# Fitting an antibody Fv to a bacterial DUF4926 domain

This site on a bacterial DUF4926 domain-containing protein poses a mixed chemical problem. Its strands expose hydrophobic side chains, with aspartates and glutamates close by. A binder has to cover the greasy surface while leaving those carboxylates either in water or with a polar partner.

Target sequence: MKTLDVVALVKDCPEEGLRRGQVGTVVDAPSPGVYLVEFADIGGEPYAFLMAPETDLLVLHHRPALKVA

Starting Fv: VH: EVQLVESGGGLVQPGGSLRLSCAASGFTFDYKYMNWVRQAPGKGLEWVGEIKIKIQDYTTHYAESVKGRFTISRDDSKNSLYLQMNSLKTEDTAVYYCARAKYVESSGGHYGRVLDPWGQGTTVTVSS VL: DIVMTQTPLSLSVTPGQPASISCKSSQSLLDSKGRTGLNWVLQKPGQSPQRLIYEVSNRASGVPDRFSGSGSGTDFTLKISRVEAEDVGVYYCMQNLDGYTFGQGTKLEIK

The predicted pose of the binder on its target:
């Protein structure tokens, strides 16, 4: 898991207004095992920002795996 | 609503021990680094230590003035932070605050680490 | 340890006048990622501390724009452009680069 990965939260964080399945982007890794994640709506507007352990984040692969030179 | 409530303060003799608690609510406690900060009567703020989260094996970091005497622990299932204070000295007399550490966005796409919120504090008096 | 030094330690200000507080660190607070871990914390009389400014110049939510922070490296300043009665309290600078370390505090009073 690295900066700019798209991730989904795998558990609820209701006090932060986030649910399991909420999608965000990794924006930093401040220490080993934790990531800063920005959650944005479909229009790209951020609505939440959370430090989360990597065990509660699932990397999403939505781009093609093939690279064309 | 985010809240931190300290308890367990009291009067203790030098060389004694005391255990403080901090009850947390209104946020995902197991995602946050937690801190103790103290304030001696008529004095400024002094950081005591920080505890990290489960994936980092609850690693702790202490101010030099309390190393070896104080131990920070947490129970994520109870949303609780603890400070075990041993070999207490008169210099440990203070109001003890718990404080949540979190990252917040700053200008220019950067981030800051802040202590927010702070609890109301609990008073420890070490005197013979 | 990073030592934080504030001046003045006490400040008495007529309402409506500006105030300025200096904070100096024993080493640069700029980290390798371009962040500067300098914060200001306010403790109002009889209250717990509360955050005021983070990363040198970013106001916390609800902090009026008459508060501004500036500085770089080892030298930092908090300014209040027009002091009001509710601004009384003790102001601390704080570094978060290596643990946390506070300045001695500056007590702001109204004349």
């Amino acid at each position: 898991m690295k900066t700019l990965d798209v991730v989904a939260l795998v558990k609820d964080c209701p006090e932060e207004g986030l649910r399991r399945g909420q999608v965000g982007t990794v924006v930093d890794a401040p220490s080993p095992g934790v990531y800063l994640v920005e959650f944005a709506d479909i229009g790209g507007e951020p609505y939440a920002f959370l430090m989360a352990p990597e065990t509660d984040l699932l990397v999403l692969h939505h781009r093609p795996a093939l690279k064309v030179a | 609503e985010v809240q931190l409530v300290e308890s367990g303060g009291g009067l203790v003799q030098p060389g004694g021990s005391l255990r403080l608690s901090c009850a947390a609510s209104g946020f995902t406690f197991d995602y946050k680094y937690m801190n103790w900060v103290r304030q001696a009567p008529g004095k400024g703020l002094e950081w005591v230590g920080e505890i990290k989260i489960k994936i980092q094996d609850y690693t702790t970091h202490y101010a030099e003035s309390v190393k070896g005497r104080f131990t920070i622990s947490r129970d994520d299932s109870k949303n609780s932070l603890y400070l075990q204070m041993n070999s207490l000295k008169t210099e440990d007399t203070a109001v003890y605050y718990c404080a949540r550490a979190k990252y917040v966005e700053s200008s220019g796409g950067h981030y800051g680490r802040v202590l927010d919120p702070w609890g109301q504090g609990t008073t420890v008096t070490v005197s013979s | 340890d990073i030592v934080m030094t504030q001046t003045p330690l006490s400040l008495s200000v007529t309402p409506g006048q500006p105030a300025s507080i200096s904070c100096k660190s024993s080493q640069s607070l700029l980290d390798s990622k371009g962040r500067t871990g300098l914060n200001w914390v306010l403790q109002k009389p009889g209250q717990s501390p509360q955050r005021l400014i983070y990363e040198v110049s970013n106001r916390a939510s609800g902090v009026p724009d008459r508060f501004s922070g500036s500085g770089s490296g080892t030298d930092f300043t908090l300014k209040i452009s027009r002091v009001e009665a509710e601004d009384v309290g003790v102001y601390y600078c704080m570094q978060n680069l290596d643990g946390y370390t506070f300045g001695q505090g500056t007590k702001l009073e109204i004349k």

Numbering runs sequentially along each chain, without an antibody numbering scheme. Binder residues are marked VH or VL. The structures and binding outcomes here are computational estimates, and none has been measured. Each mutant is built on the best design so far, the incumbent, and compared with it.

## The VH loops over the hydrophobic patch and its rim

VH Y103L replaces a CDR-H3 tyrosine that rests on target P30, L36 and M51. The mutant comes out far behind in the prediction, and the starting design stays. The model cannot place this Fv with confidence. Leucine is hydrophobic too, so the patch probably needs something more particular to tyrosine, such as its full reach and shape.

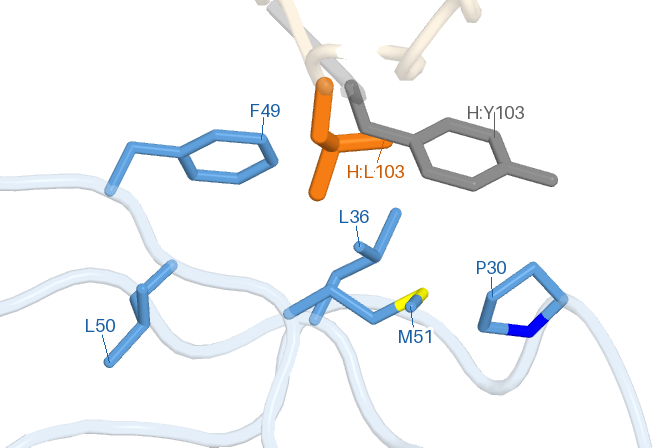
VH Y103L is overlaid on the incumbent's pose near target P30, L36, F49 and M51, with the old side chain gray, the new one orange and target residues blue. Each close-up shows one of several predicted models, with close polar atoms joined by dashes; the text counts only contacts that most of the models share.

In CDR-H2, VH Q56M changes a glutamine that hydrogen bonds to the backbone of target P32. This is predicted to impair binding severely, and no reliable complex emerges. Methionine is similar in length but has no side-chain hydrogen bond donor, so loss of that backbone contact is a likely cause.

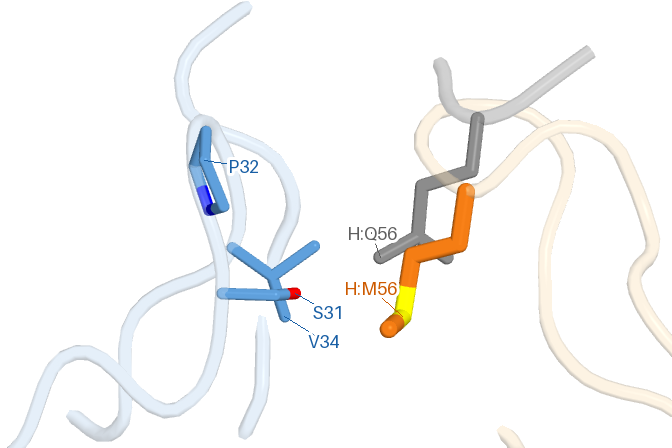
VH Q56M is shown beside target S31, P32 and V34.

VH F27K puts lysine in place of a CDR-H1 phenylalanine that only grazes target E15 and E16. By the model, the mutant is much less likely to bind. Its placement is uncertain, despite the nearby acids that could complement a positive charge. Phenylalanine here often supports the fold of CDR-H1 in antibodies, which may matter more than its slight contact with the target.

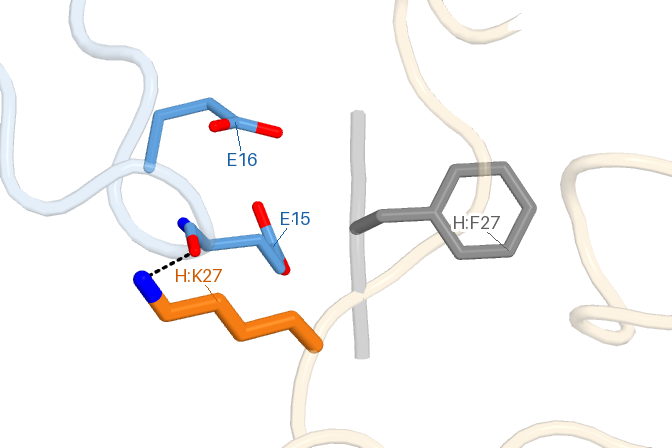
VH F27K appears with target E15 and E16.

VH Y111R exchanges the CDR-H3 tyrosine lying against target V27, D28, L36 and F49 for arginine. The prediction puts it far behind the incumbent, with no dependable binding geometry. Arginine could in principle pair with target D28, but the rest of this surface is hydrophobic and probably suits a broad aromatic ring better.

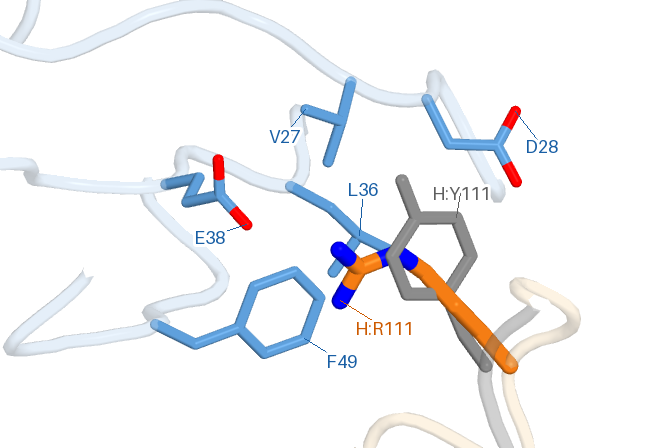
VH Y111R is overlaid on the incumbent's pose among target V27, D28, L36, E38 and F49.

VH F27H tries a smaller, polar ring where phenylalanine brushes target E15 and E16. Predicted binding suffers badly, leaving the starting design as incumbent. The model finds no convincing docked arrangement. Aromatic character alone seems insufficient, perhaps because the loop depends on phenylalanine's particular size and hydrophobicity.

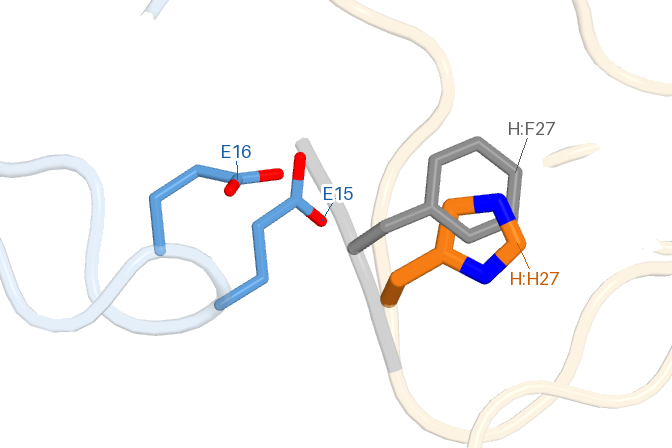
VH F27H is drawn next to target E15 and E16.

## The middle of CDR-H3

VH G109R adds a long cationic side chain where glycine has no consistent contact with the target. The mutant comes out far ahead in the prediction and becomes the incumbent. The arginine only skims target L4 and V27, so direct contacts do not explain a gain this large. Positive charge may complement the acidic target at a distance, or replacing glycine may restrict the loop to a more useful shape.

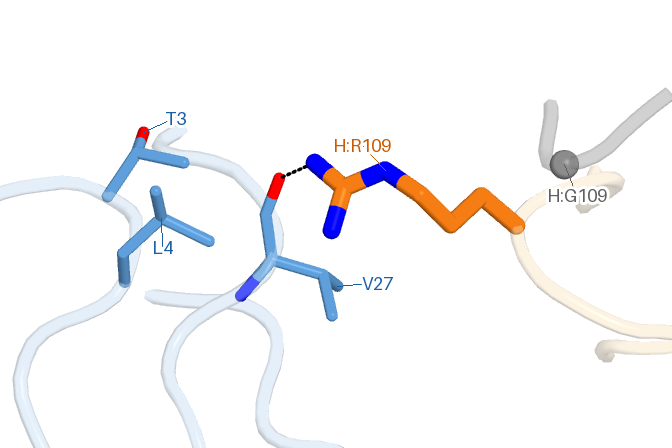
VH G109R is shown with target T3, L4 and V27.

With VH R109 in place, VH G108R changes the neighboring glycine, which also lacks a lasting target contact. The substitution is predicted to improve binding, and both arginines are carried forward. VH R108 makes light contact with target V27, E38 and G44, without a clear salt bridge. Because VH E105 sits close to the like-charged target E38, one plausible benefit is that an added cation offsets their repulsion.

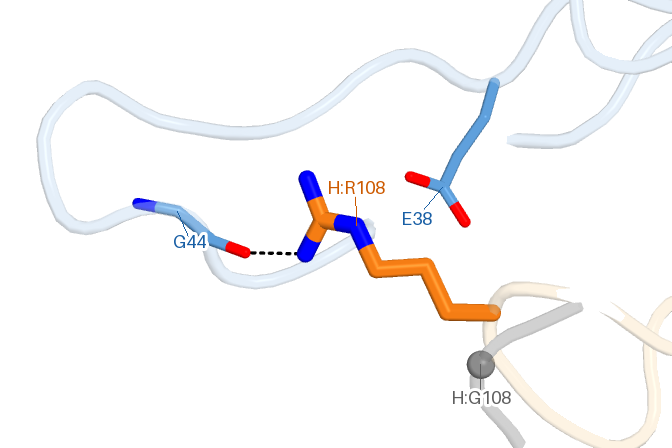
VH G108R appears alongside target E38 and G44.

## Where CDR-H3 meets the target's strands

VH Y111V shortens a tyrosine that, in this incumbent, covers target V27, D28, L36 and F49 and also hydrogen bonds to D28. The model makes this mutant much less likely to bind. Valine keeps only the contact with target F49. It appears too short to span the patch, and it has no polar group to offer the aspartate.

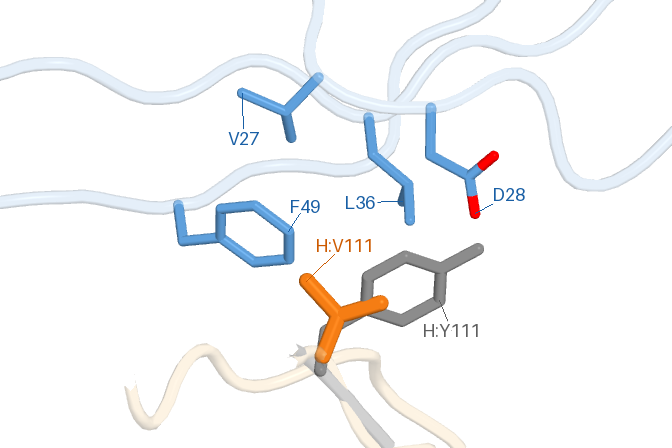
VH Y111V is shown against target V27, D28, L36 and F49.

VH Y103F removes just the hydroxyl from the tyrosine now nestled against target P30, L36, F49 and M51. It falls far behind in the prediction. The ring still meets target P30, L36 and M51, but the F49 contact is gone. No hydrogen bond to the target is seen for the original hydroxyl, so the contacts only partly explain the loss. The hydroxyl may extend the packing surface or help position the loop.

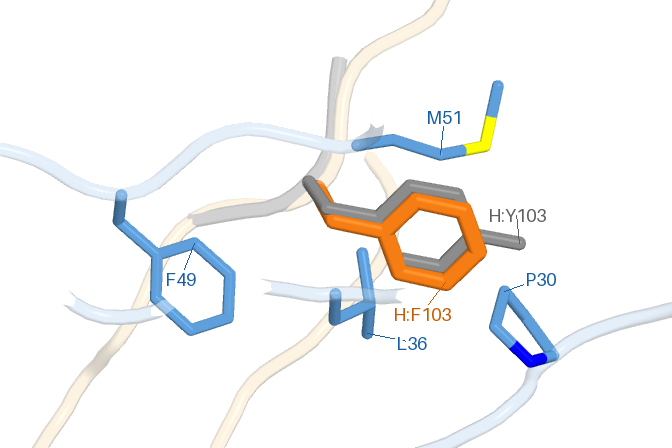
VH Y103F is drawn among target P30, L36, F49 and M51.

## The flanking loops and the patch between them

VH I55L swaps in an isomer of the CDR-H2 isoleucine that sits against target G33 and P53. A large impairment of binding is predicted, and the complex is no longer modelled with confidence. The side chains have essentially the same volume, which points to shape: leucine branches one carbon farther from the backbone and may fit this spot poorly.

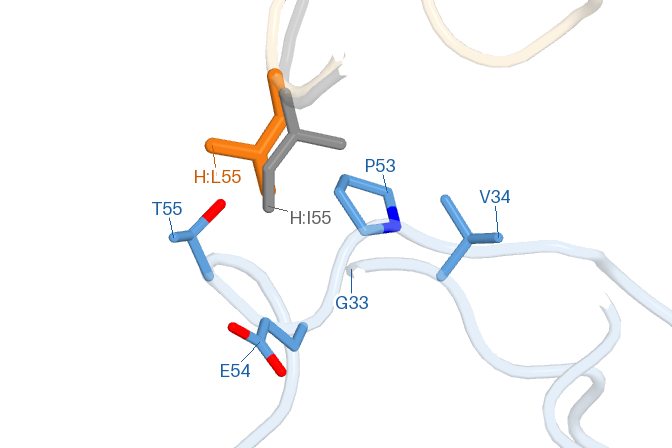
VH I55L is overlaid on the incumbent's pose near target G33, V34, P53 and E54.

In CDR-L1, VL K33F replaces a lysine that lies against target D28, forms a salt bridge with it and hydrogen bonds to the backbone of target A29. This mutant is far less likely to bind, by the model, which cannot settle on a pose. Phenylalanine supplies neither charge nor a side-chain donor, so it probably leaves those polar groups less well satisfied.

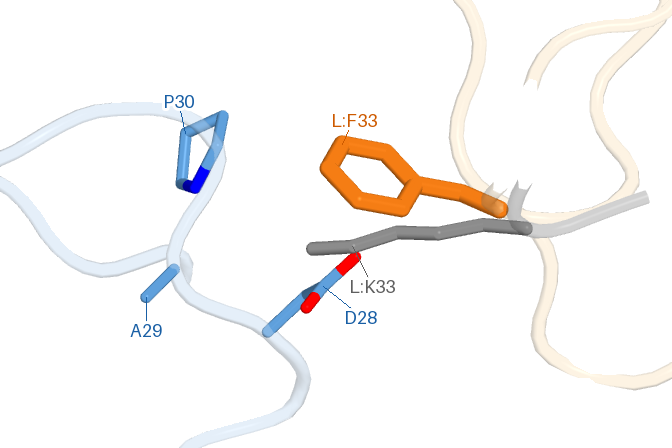
VL K33F is overlaid on the incumbent's pose beside target D28, A29 and P30.

VH F27W enlarges the CDR-H1 ring that lightly touches target E15 and E16. The prediction leaves it far behind the incumbent. Tryptophan makes the same glancing contacts, so the interface offers no clear explanation. Taken with the lysine and histidine results, this suggests that phenylalanine has a close fit within the antibody itself.

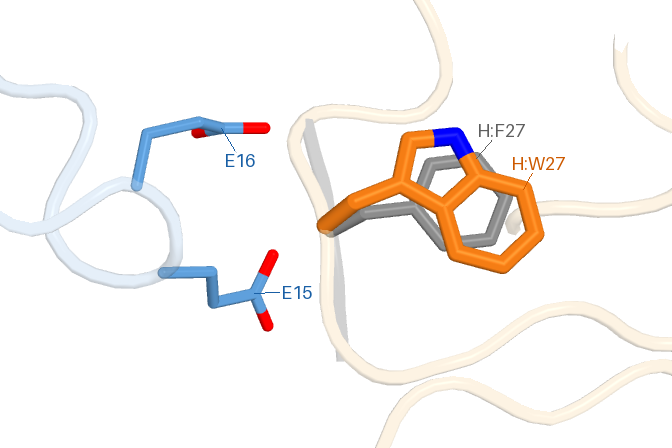
VH F27W is shown near target E15 and E16.

VH Y31R alters a CDR-H1 tyrosine that nestles among target K11, C13, L50, A52, P53 and D56 and hydrogen bonds to D56. The substitution is predicted to impair binding greatly, and no trustworthy pose remains. Tyrosine offers a ring for the nonpolar residues and a hydroxyl for the acid. Arginine probably fills that space poorly, and it would bring positive charge near target K11.

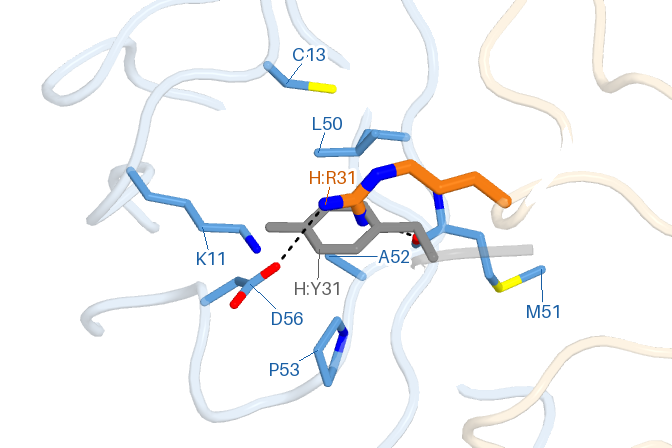
VH Y31R appears amid target K11, C13, L50, A52, P53 and D56.

Back in CDR-H3, VH Y103M puts a flexible thioether where tyrosine contacts target P30, L36, F49 and M51. It comes out far behind in the prediction, with the Fv's position unresolved. Since leucine and phenylalanine also fare poorly, the position seems to need the ring and hydroxyl together.

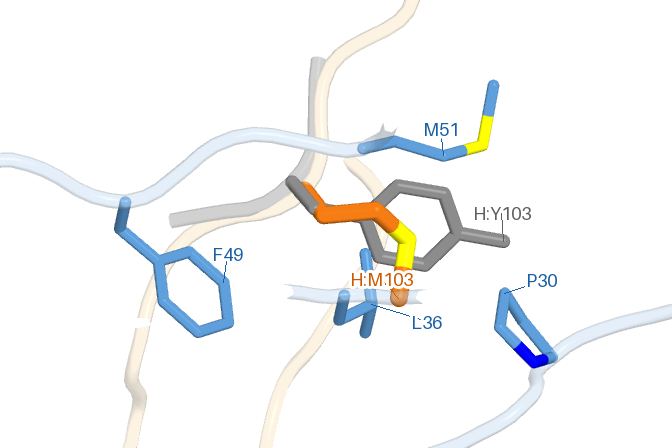
VH Y103M is overlaid on the incumbent's pose against target P30, L36, F49 and M51.

VH I55V trims one carbon from the isoleucine touching target G33 and P53. Predicted binding is essentially unchanged, so the incumbent keeps isoleucine. Valine preserves both contacts, and elsewhere VH R109 gains a salt bridge with target E38, without an overall advantage. Valine and isoleucine both branch at the beta carbon, which may be why they suit a position where leucine does not.

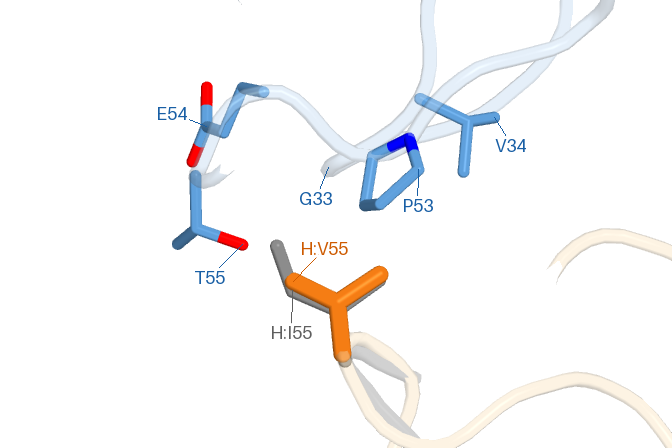
VH I55V is drawn with target G33, V34, P53 and E54.

VL K33T places a short polar side chain where lysine pairs with target D28 and hydrogen bonds to the backbone of target A29. By the model, binding becomes much less likely, and no well-defined complex results. Threonine can donate a hydrogen bond but lacks lysine's reach and charge. As with phenylalanine, losing the long cationic side chain is the probable cost.

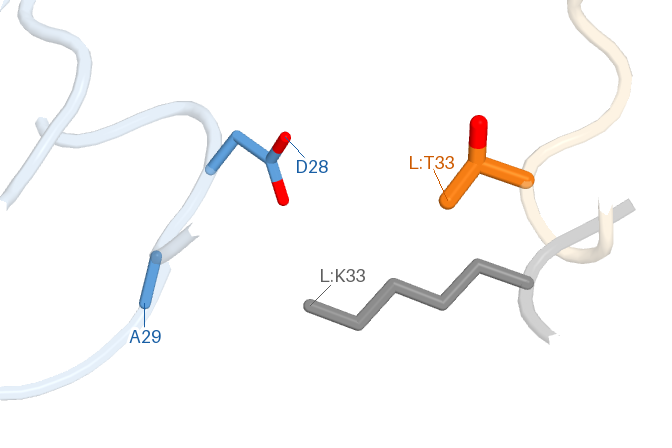
VL K33T is shown beside target D28 and A29.

## The interface as a whole

The best design overall carries VH G108R and VH G109R, and it comes out far ahead of the starting Fv in the prediction, with a confidently modelled interface.

Final Fv: VH: EVQLVESGGGLVQPGGSLRLSCAASGFTFDYKYMNWVRQAPGKGLEWVGEIKIKIQDYTTHYAESVKGRFTISRDDSKNSLYLQMNSLKTEDTAVYYCARAKYVESSRRHYGRVLDPWGQGTTVTVSS VL: DIVMTQTPLSLSVTPGQPASISCKSSQSLLDSKGRTGLNWVLQKPGQSPQRLIYEVSNRASGVPDRFSGSGSGTDFTLKISRVEAEDVGVYYCMQNLDGYTFGQGTKLEIK

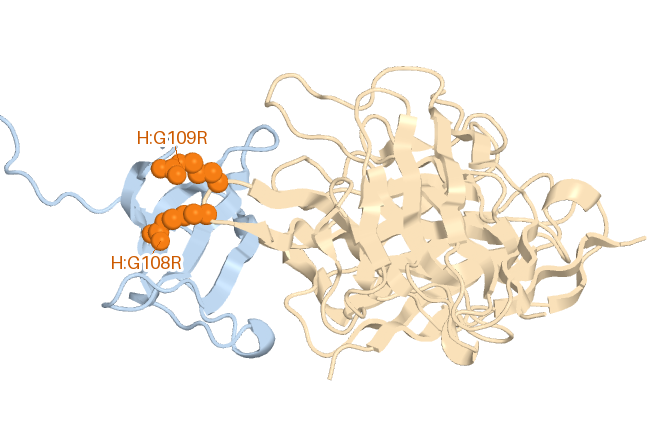
The final complex shows the target in pale blue and the binder in pale orange, with the side chains of VH G108R and VH G109R as orange spheres.

The predictions favor tyrosines over this target's hydrophobic surface. VH Y103 covers target P30, L36, F49 and M51, while VH Y31 and VH Y111 combine ring packing with hydrogen bonds to target D56 and D28, respectively. Beside them, VH position 55 does best with a beta-branched isoleucine or valine against target G33 and P53.

Around the rim, the model favors specific polar partners: VL K33 for target D28 and the A29 backbone, and VH Q56 for target S31 and the P32 backbone. The modelled complex also pairs VL R35 with target D28, VH D30 with target K11, and VH T28 and VH K32 with target E16, although no mutant tests these.

Added positive charge is favored at VH positions 108 and 109, where it displaces no established contact. The predictions argue against trading the packing tyrosines for arginine or smaller hydrophobic residues, removing the rim's polar partners, putting leucine at VH position 55, or replacing VH F27 simply because it makes so little contact with the target.